Interviewer: The target is an AsnC family protein from Nocardiopsis.

Target sequence: MSAMTERLDELADVARLRREVDVIERDRITAAREAGASWDRIAQTLGIRTRQGAQQRHTALIKATTPEDE

Starting antibody Fv: VH: QVQLVQSGGGVVQPGRSLKLSCLASGYTFTTSYLNWVKQRPGRGLEWIGRINPKNGETHYNQDFKDRFTISRDKSKNTLYLQMNSLRPEDTAVYYCARQSGVRFKDWGQGTLVTVSS VL: DIQMTQSPSTLSASVGDRVTITCKASENLYVLLSWYQQKPGKAPKLLIYGADLLKTGVPSRFSGSGSGTDFTLTISSLQPDDFATYYCGQGVNPHSTFGQGTKVEVK

In silico complex, binder last:
């Protein structure tokens, strides 16, 4: 295996792990909402400035993770 | 829906070779790692190895890498396990599994391989 | 490679019992731990991912907890359909590994 191929495989593995964390974050935000957490409280927890930013983060997570989760 | 349909098993004599197949459908074949998992009768799950179907890169459990080879054919959406120099302890059900992130989310139905004289 | 150690290996229980299965990893997994259920003659199926998230369709009597190296699967009130073998699994590094399994059987 070439050095280039090895580096690309390592990079792909980082992307795989990031995707898993994104799926978990998406679903833990959903679970927090179902337990009654406000978007303000979710924003505070995630270090996001505004409730709208937290909502947008969740929407972005759904978009980014839906194709492979199906 | 995602499906993994396995084939290629059977009864073989020690020292022979066998190639297992796993046909994937319901998703874009190159977007998920694919794995082989061994389960001897009455025993636990033992990971054999995985392949990145996009580029063919593989990783193996050290116990298997001298006799087993994982490959794929992207044009056929098919994962393969080539098993050489088969021994009685290779008698097991072999599963293919689709890995989404770190989760083995979809599993084939399993293929029984029996190695006996 | 990351070793996964489950306990107990076999657990005898009655319908209605609370069942607890533990899994210890030799390295920090954070929350990246999955649980699988397998019934005889069937492929394993994913129950829990991210240590505590239930896959769609998994009954709420199942729950997971833990982070780091110590994880727990709990069945709050065992049902007849829950007699099966349970495995923890990790895929944090390229070499995935499973615990040895916990068989939950009729007392």
């Amino acid at each position: 295996m070439s050095a280039m191929t090895e580096r690309l495989d390592e990079l792909a593995d980082v992307a795989r792990l990031r995707r898993e964390v994104d799926v978990i974050e998406r679903d833990r935000i959903t679970a927090a909402r179902e337990a009654g957490a406000s978007w303000d409280r979710i924003a505070q927890t995630l270090g996001i400035r505004t409730r709208q930013g937290a909502q947008q983060r969740h929407t972005a997570l759904i978009k980014a993770t839906t194709p492979e989760d199906e | 829906q995602v499906q993994l349909v396995q084939s290629g098993g059977g009864v073989v004599q020690p020292g022979r070779s066998l190639k297992l197949s796993c046909l994937a459908s319901g998703y874009t074949f190159t977007t998920s790692y694919l794995n082989w998992v061994k389960q001897r009768p009455g025993r636990g799950l033992e990971w054999i190895g995985r392949i990145n179907p996009k580029n063919g890169e593989t990783h193996y459990n050290q116990d298997f890498k001298d006799r087993f080879t994982i490959s794929r054919d992207k044009s056929k959406n098919t994962l393969y396990l080539q098993m050489n120099s088969l021994r009685p302890e290779d008698t097991a059900v072999y599963y293919c599994a689709r890995q989404s992130g770190v989760r083995f989310k979809d599993w084939g139905q399993g293929t029984l391989v029996t190695v006996s004289s | 490679d990351i070793q996964m150690t489950q306990s107990p290996s076999t657990l005898s229980a009655s319908v209605g019992d609370r069942v607890t299965i533990t899994c210890k990893a030799s390295e920090n997994l954070y929350v990246l731990l999955s649980w699988y259920q397998q019934k005889p003659g069937k492929a394993p199926k994913l129950l829990i991912y991210g240590a505590d998230l239930l896959k769609t369709g998994v009954p709420s009597r199942f729950s997971g907890s833990g982070s780091g190296t110590d994880f727990t699967l709990t069945i709050s009130s065992l049902q007849p359909d829950d007699f099966a073998t349970y495995y923890c699994g990790q895929g944090v590094n390229p070499h995935s590994t499973f615990g040895q399994g916990t068989k939950v059987e009729v007392k």

Structures and binding outcomes alike are predictions from modeled complexes, not measurements.

With each chain numbered sequentially, the first candidate swaps G to Y at VH position 101 and G to T at VL position 50. What happens?

Designer: A large predicted loss of affinity. The backbone of VH G101 hydrogen-bonds to target R16, and that of VL G50 to target R28. After the swaps there is no reliable placement on the target, so neither can be singled out. The starting design remains the running best.

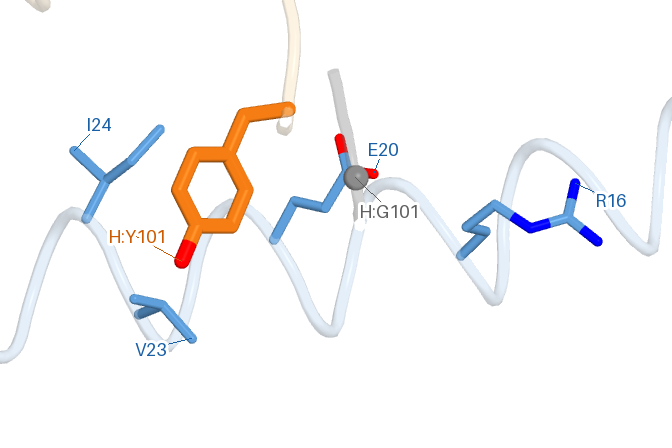
G to Y at VH position 101, with the old residue gray, the new one orange, and target R16, E20, V23 and I24 blue. Each close-up shows one of several predicted models, with close polar atoms joined by dashes; a bond that most other predictions lack is treated as absent in the text.

Interviewer: What about E to N at VH position 57 with G to Q at VL position 50?

Designer: That is expected to reduce affinity sharply. VH E57 originally rests against target M1 and the similarly charged D9, but the new contacts are uncertain. Both candidates so far replace VL G50, which may leave little room for a side chain.

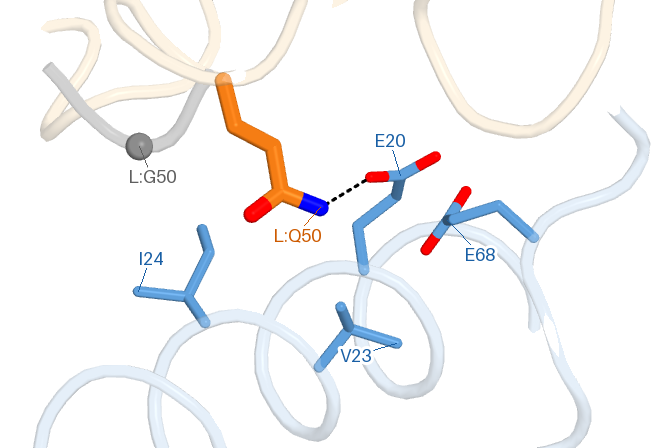
G to Q at VL position 50, with target E20, V23, I24 and E68.

Interviewer: And in VH, S to T at position 32 with R to S at position 103?

Designer: A predicted loss. VH R103 forms salt bridges with target E20 and D69, whereas serine only grazes E20, and neighboring VH V102 loses its backbone hydrogen bond to E20. VH T32 adds just a faint contact with target E70. Removing a positive charge from this acidic patch is the likelier cause.

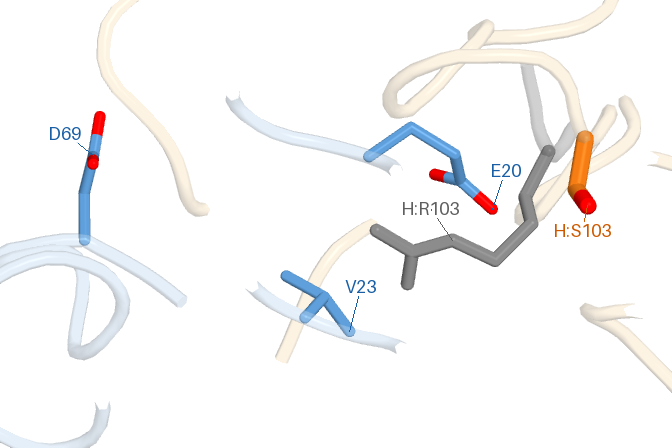
R to S at VH position 103, with target E20, V23 and D69.

Interviewer: How about Y to N at VH position 33 and R to K at VH position 50?

Designer: Predicted affinity is essentially unchanged. VH N33 gives up most of the tyrosine's packing against target R16. VH K50 loses the arginine's salt bridge to target D13 and stays near the positive R16. Neither lost contact appears essential, but the swaps are not kept.

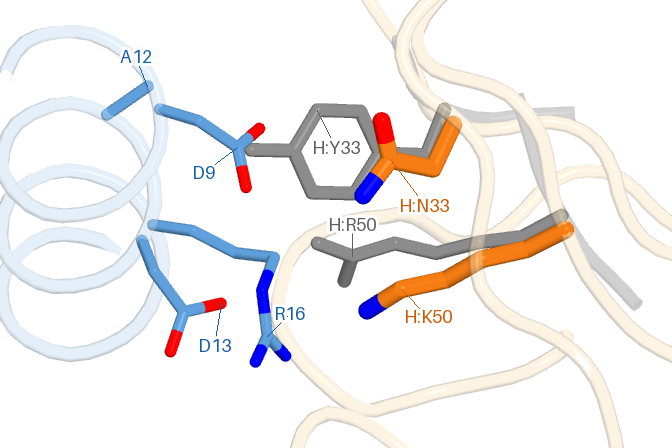
R to K at VH position 50 and Y to N at VH position 33, with target D9, A12, D13 and R16.

Interviewer: Suppose R to K at VH position 50 comes with G to F at VL position 50?

Designer: Then the predicted loss is large. No dependable complex emerges to show what becomes of the bonds to target D13 and R28. Since the lysine is tolerated in the previous candidate, suspicion falls on replacing VL G50.

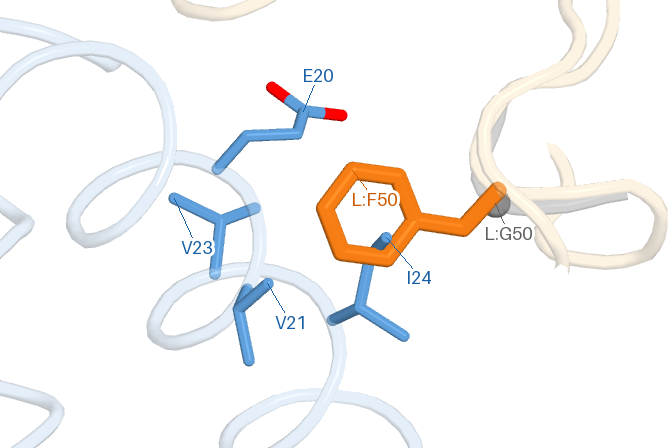
G to F at VL position 50, overlaid on the earlier design's pose, with target E20, V21, V23 and I24.

Interviewer: In VL, what do L to P at position 32 and D to E at position 52 do?

Designer: They are expected to reduce affinity greatly. VL L32 lightly touches target E20, V21 and I24, and VL D52 forms a salt bridge with target R28. The candidate's own contacts are unresolved. Proline might distort the loop, or the longer glutamate might misplace the charge.

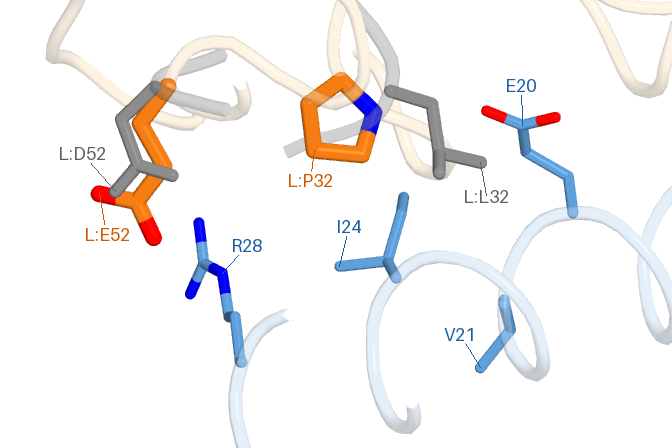
L to P at VL position 32 and D to E at VL position 52, overlaid on the earlier pose, with target E20, V21, I24 and R28.

Interviewer: What of S to N at VH position 32 with Y to H at VH position 33?

Designer: No appreciable change is predicted. VH position 32 has no stable target contact either way, while VH H33 trades packing against target R16 for glancing contact with D13 and R16. Again the tyrosine looks replaceable.

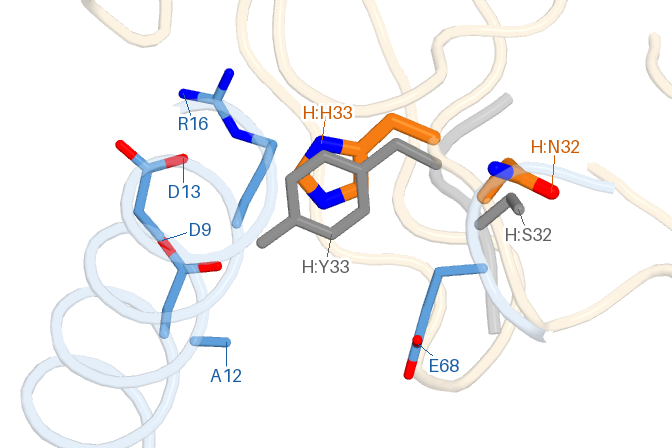
Y to H at VH position 33 and S to N at VH position 32, with target D9, D13, R16 and E68.

Interviewer: And S to I at VH position 100 with D to S at VL position 52?

Designer: A steep predicted loss. VH S100 sits at the edge of target E20 and E68, where a greasy branched side chain may fit poorly, and serine cannot reproduce the VL D52 salt bridge to target R28. Without a trustworthy new pose, both explanations are tentative.

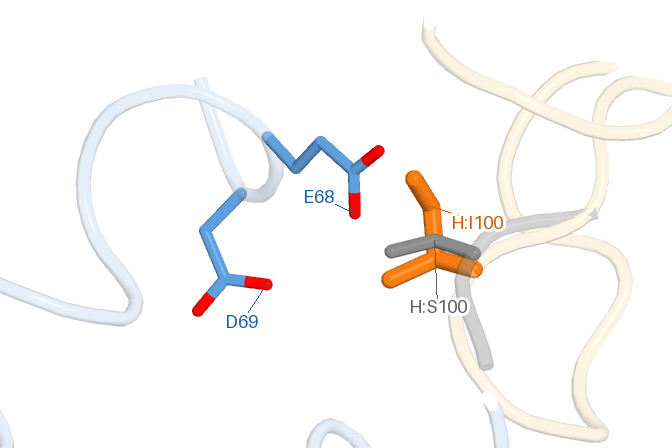
S to I at VH position 100, overlaid on the earlier pose, with target E68 and D69.

Interviewer: How does T to H at VH position 31 fare with L to H at VL position 53?

Designer: The pair is expected to reduce affinity substantially. VH T31 only brushes target E68, but VL L53 nestles against target I24, D27 and R28. A polar ring may suit that patch less well than leucine, although the new arrangement is unclear. The start is still the running best.

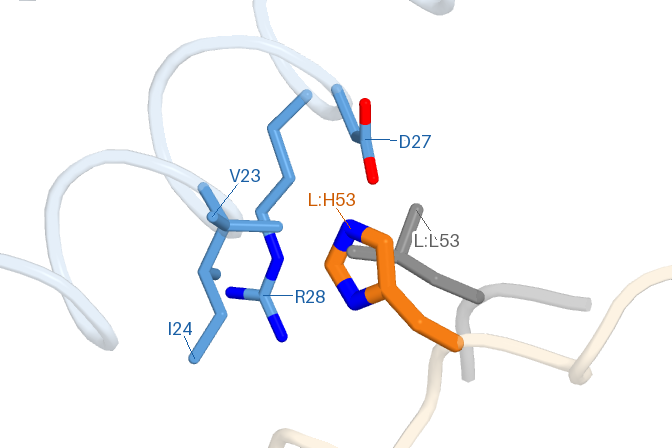
L to H at VL position 53, with target V23, I24, D27 and R28.

Interviewer: What about G to Y at VH position 101 with K to N at VH position 105?

Designer: This is expected to enhance affinity, and both swaps enter the running best. VH Y101 keeps the backbone bond to target R16, packs against R16, R19, E20 and D69, and hydrogen-bonds to R19 and D69. VH N105 exchanges the lysine's salt bridge and hydrogen bond with target D69 for a bond to the E70 backbone. Nearby, VH T28 gains a bond to target E68, while VH V102 loses its bond to E20.

Tyrosine's broad ring and polar tip plausibly suit these long charged side chains, though its effect is not isolated. Its presence here also points to VL T50 as the first candidate's problem.

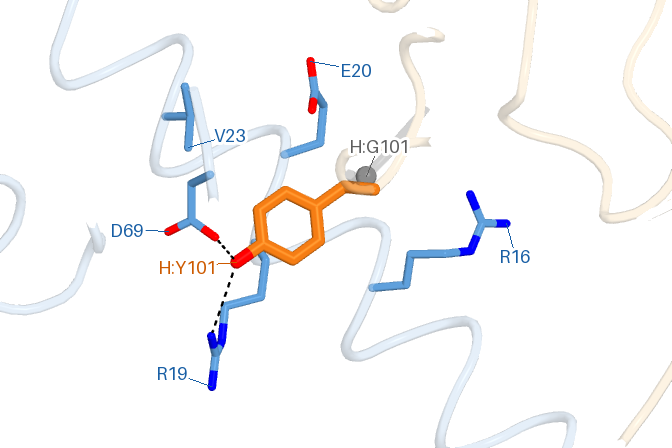
G to Y at VH position 101, with target R16, R19, E20, V23 and D69.

Interviewer: From there, what follows E to H at VH position 57 and L to S at VL position 53?

Designer: A predicted loss. VH H57 removes a negative charge near target D9 and lies against M1, but VL S53 retains only a slight touch on target D27, leaving I24 and R28. VH T28 also loses its bond to target E68. The missing leucine packing probably outweighs any relief of repulsion.

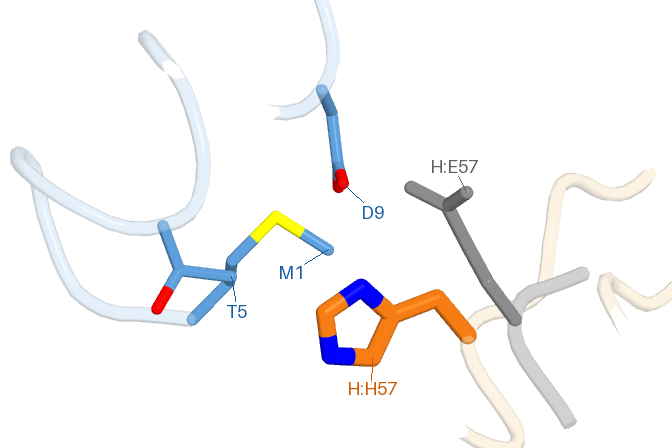
E to H at VH position 57, with target M1, T5 and D9.

Interviewer: And Y to P at VH position 101 with L to D at VL position 53?

Designer: The predicted loss is severe, with no convincing placement on the target. Proline removes the aromatic ring lying across target R16, R19, E20 and D69, while aspartate would bring a negative charge toward target I24 and D27. Either could be damaging.

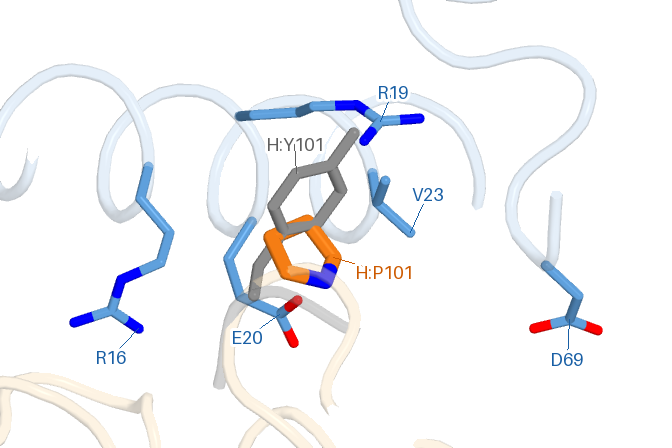
Y to P at VH position 101, with target R16, R19, E20, V23 and D69.

Interviewer: What does Y to W at VH position 27 do alone?

Designer: Predicted affinity stays level, so the swap is not kept. VH Y27 packs against target E68, which the larger tryptophan hardly reaches. Hydrogen bonds from VH Y101 to target R19 and from VH R103 to the target D69 backbone also disappear, suggesting that neither is critical.

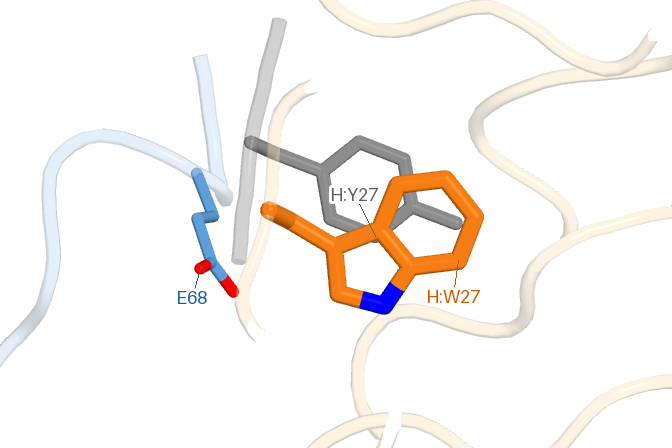
Y to W at VH position 27, with target E68.

Interviewer: How about T to K at VH position 31 with E to H at VH position 57?

Designer: A predicted gain, and both are carried forward. VH K31 replaces a faint contact with target E68 by a salt bridge to D69. VH H57 packs against target M1 and D9 and hydrogen-bonds to D9, where glutamate puts like charges together. VH R98 and S100 also gain bonds to the target E70 backbone, though bonds to E68 and R19 are lost. Both swaps plausibly complement the target's acidic residues, but their contributions cannot be separated.

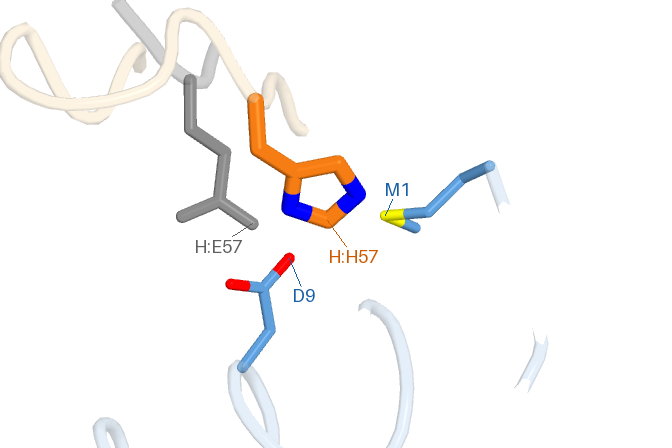
E to H at VH position 57, with target M1 and D9.

Interviewer: And L to Y at VL position 53 by itself?

Designer: It is expected to reduce affinity markedly. Leucine contacts target I24, D27 and R28, whereas tyrosine keeps only D27. This isolates the position and, alongside the histidine, serine and aspartate candidates, suggests that leucine's shape matters as well as its hydrophobicity.

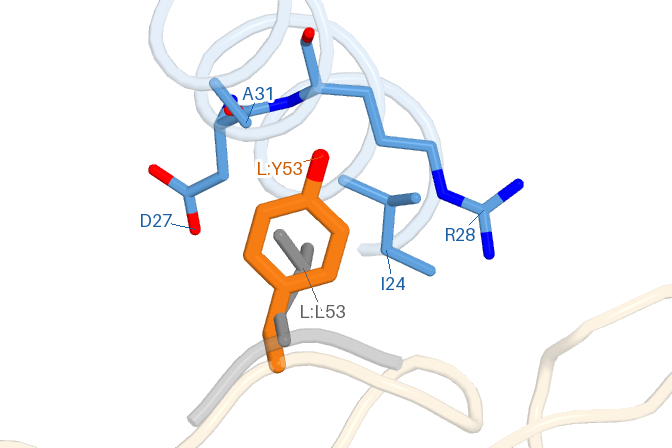
L to Y at VL position 53, with target I24, D27, R28 and A31.

Interviewer: What comes of L to F at VL position 32?

Designer: Neither gain nor loss is predicted, and leucine stays. Phenylalanine turns light contact with target E20, V21 and I24 into packing and reaches L17 too, but VL V31 loses its hold on I24. The effects may cancel.

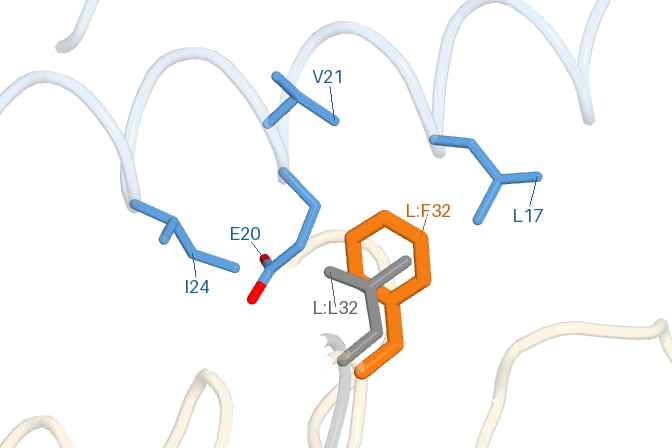
L to F at VL position 32, with target L17, E20, V21 and I24.

Interviewer: What about Y to F at VH position 101 with V to H at VL position 92?

Designer: Together they give a predicted loss. Both original residues hydrogen-bond to target R16 through their backbones, and neither replacement does. VH F101 still packs against target R19 and E20 but leaves R16 for V23, D69 and E70. VL H92 merely skims target L17, where valine packs. A looser grip on R16 may be responsible, through either swap.

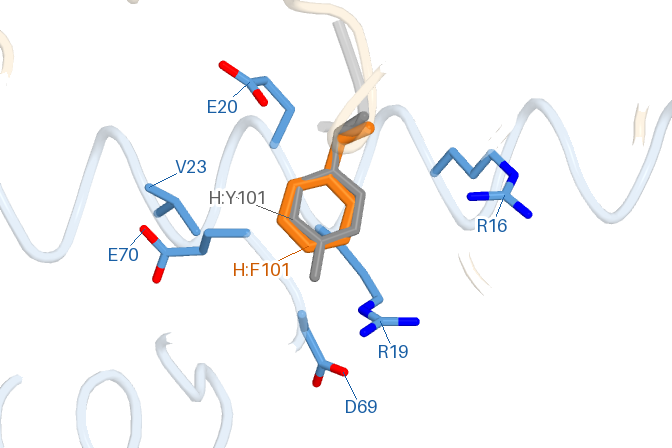
Y to F at VH position 101, with target R16, R19, E20, V23, D69 and E70.

Interviewer: And V to K at VL position 92 alone?

Designer: That swap is expected to enhance affinity and joins the running best. VL K92 preserves the backbone bond to target R16 but gives up packing against L17, while VH K31 gains a salt bridge to target E68. The local contacts do not explain the gain, though extra positive charge may suit this acidic target.

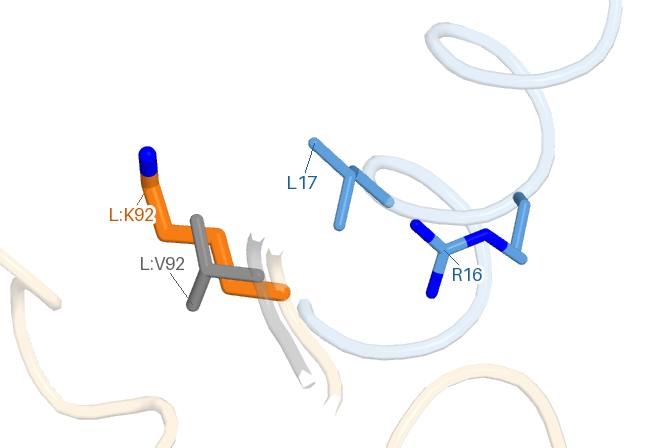
V to K at VL position 92, with target R16 and L17.

Interviewer: Which design comes out best overall?

Designer: That one, with a large predicted gain over the start and a moderately confident modeled interface. In VH it carries T to K at position 31, E to H at position 57, G to Y at position 101 and K to N at position 105. In VL it carries V to K at position 92.

Final sequences: VH: QVQLVQSGGGVVQPGRSLKLSCLASGYTFTKSYLNWVKQRPGRGLEWIGRINPKNGHTHYNQDFKDRFTISRDKSKNTLYLQMNSLRPEDTAVYYCARQSYVRFNDWGQGTLVTVSS VL: DIQMTQSPSTLSASVGDRVTITCKASENLYVLLSWYQQKPGKAPKLLIYGADLLKTGVPSRFSGSGSGTDFTLTISSLQPDDFATYYCGQGKNPHSTFGQGTKVEVK

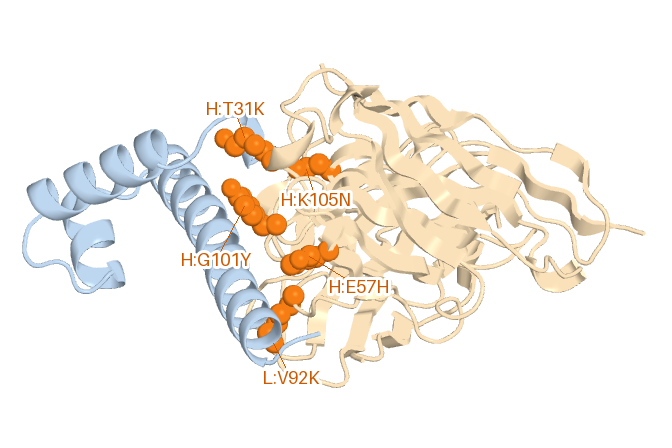
The whole final complex, with the target pale blue, the binder pale orange and side chains that differ from the start as orange spheres.

Interviewer: So what does this target want from a binder?

Designer: Around target R16, R19 and E20, the predictions favor tyrosine at VH position 101, with the backbones of VH Y101, VL G91 and VL K92 all bonding to R16. Farther along the helix, at I24, D27 and R28, they favor keeping the branched, hydrophobic VL L53. The tiny VL G50 and acidic VL D52 also look worth preserving against R28, although that evidence comes from paired swaps.

The target's acidic residues appear to prefer positive or hydrogen-bonding partners: VH R103 for E20 and E70, VH K31 for E68, and VH H57 for D9. Lysine is also favored at VL position 92, despite forming no salt bridge itself.

The predictions argue against adding a side chain at VL position 50, replacing VL L53 with polar or aromatic residues, removing the charge of VH R103 and, less certainly, putting proline in the contact loops. Extra bulk alone, at VH position 27 or VL position 32, brings no predicted gain.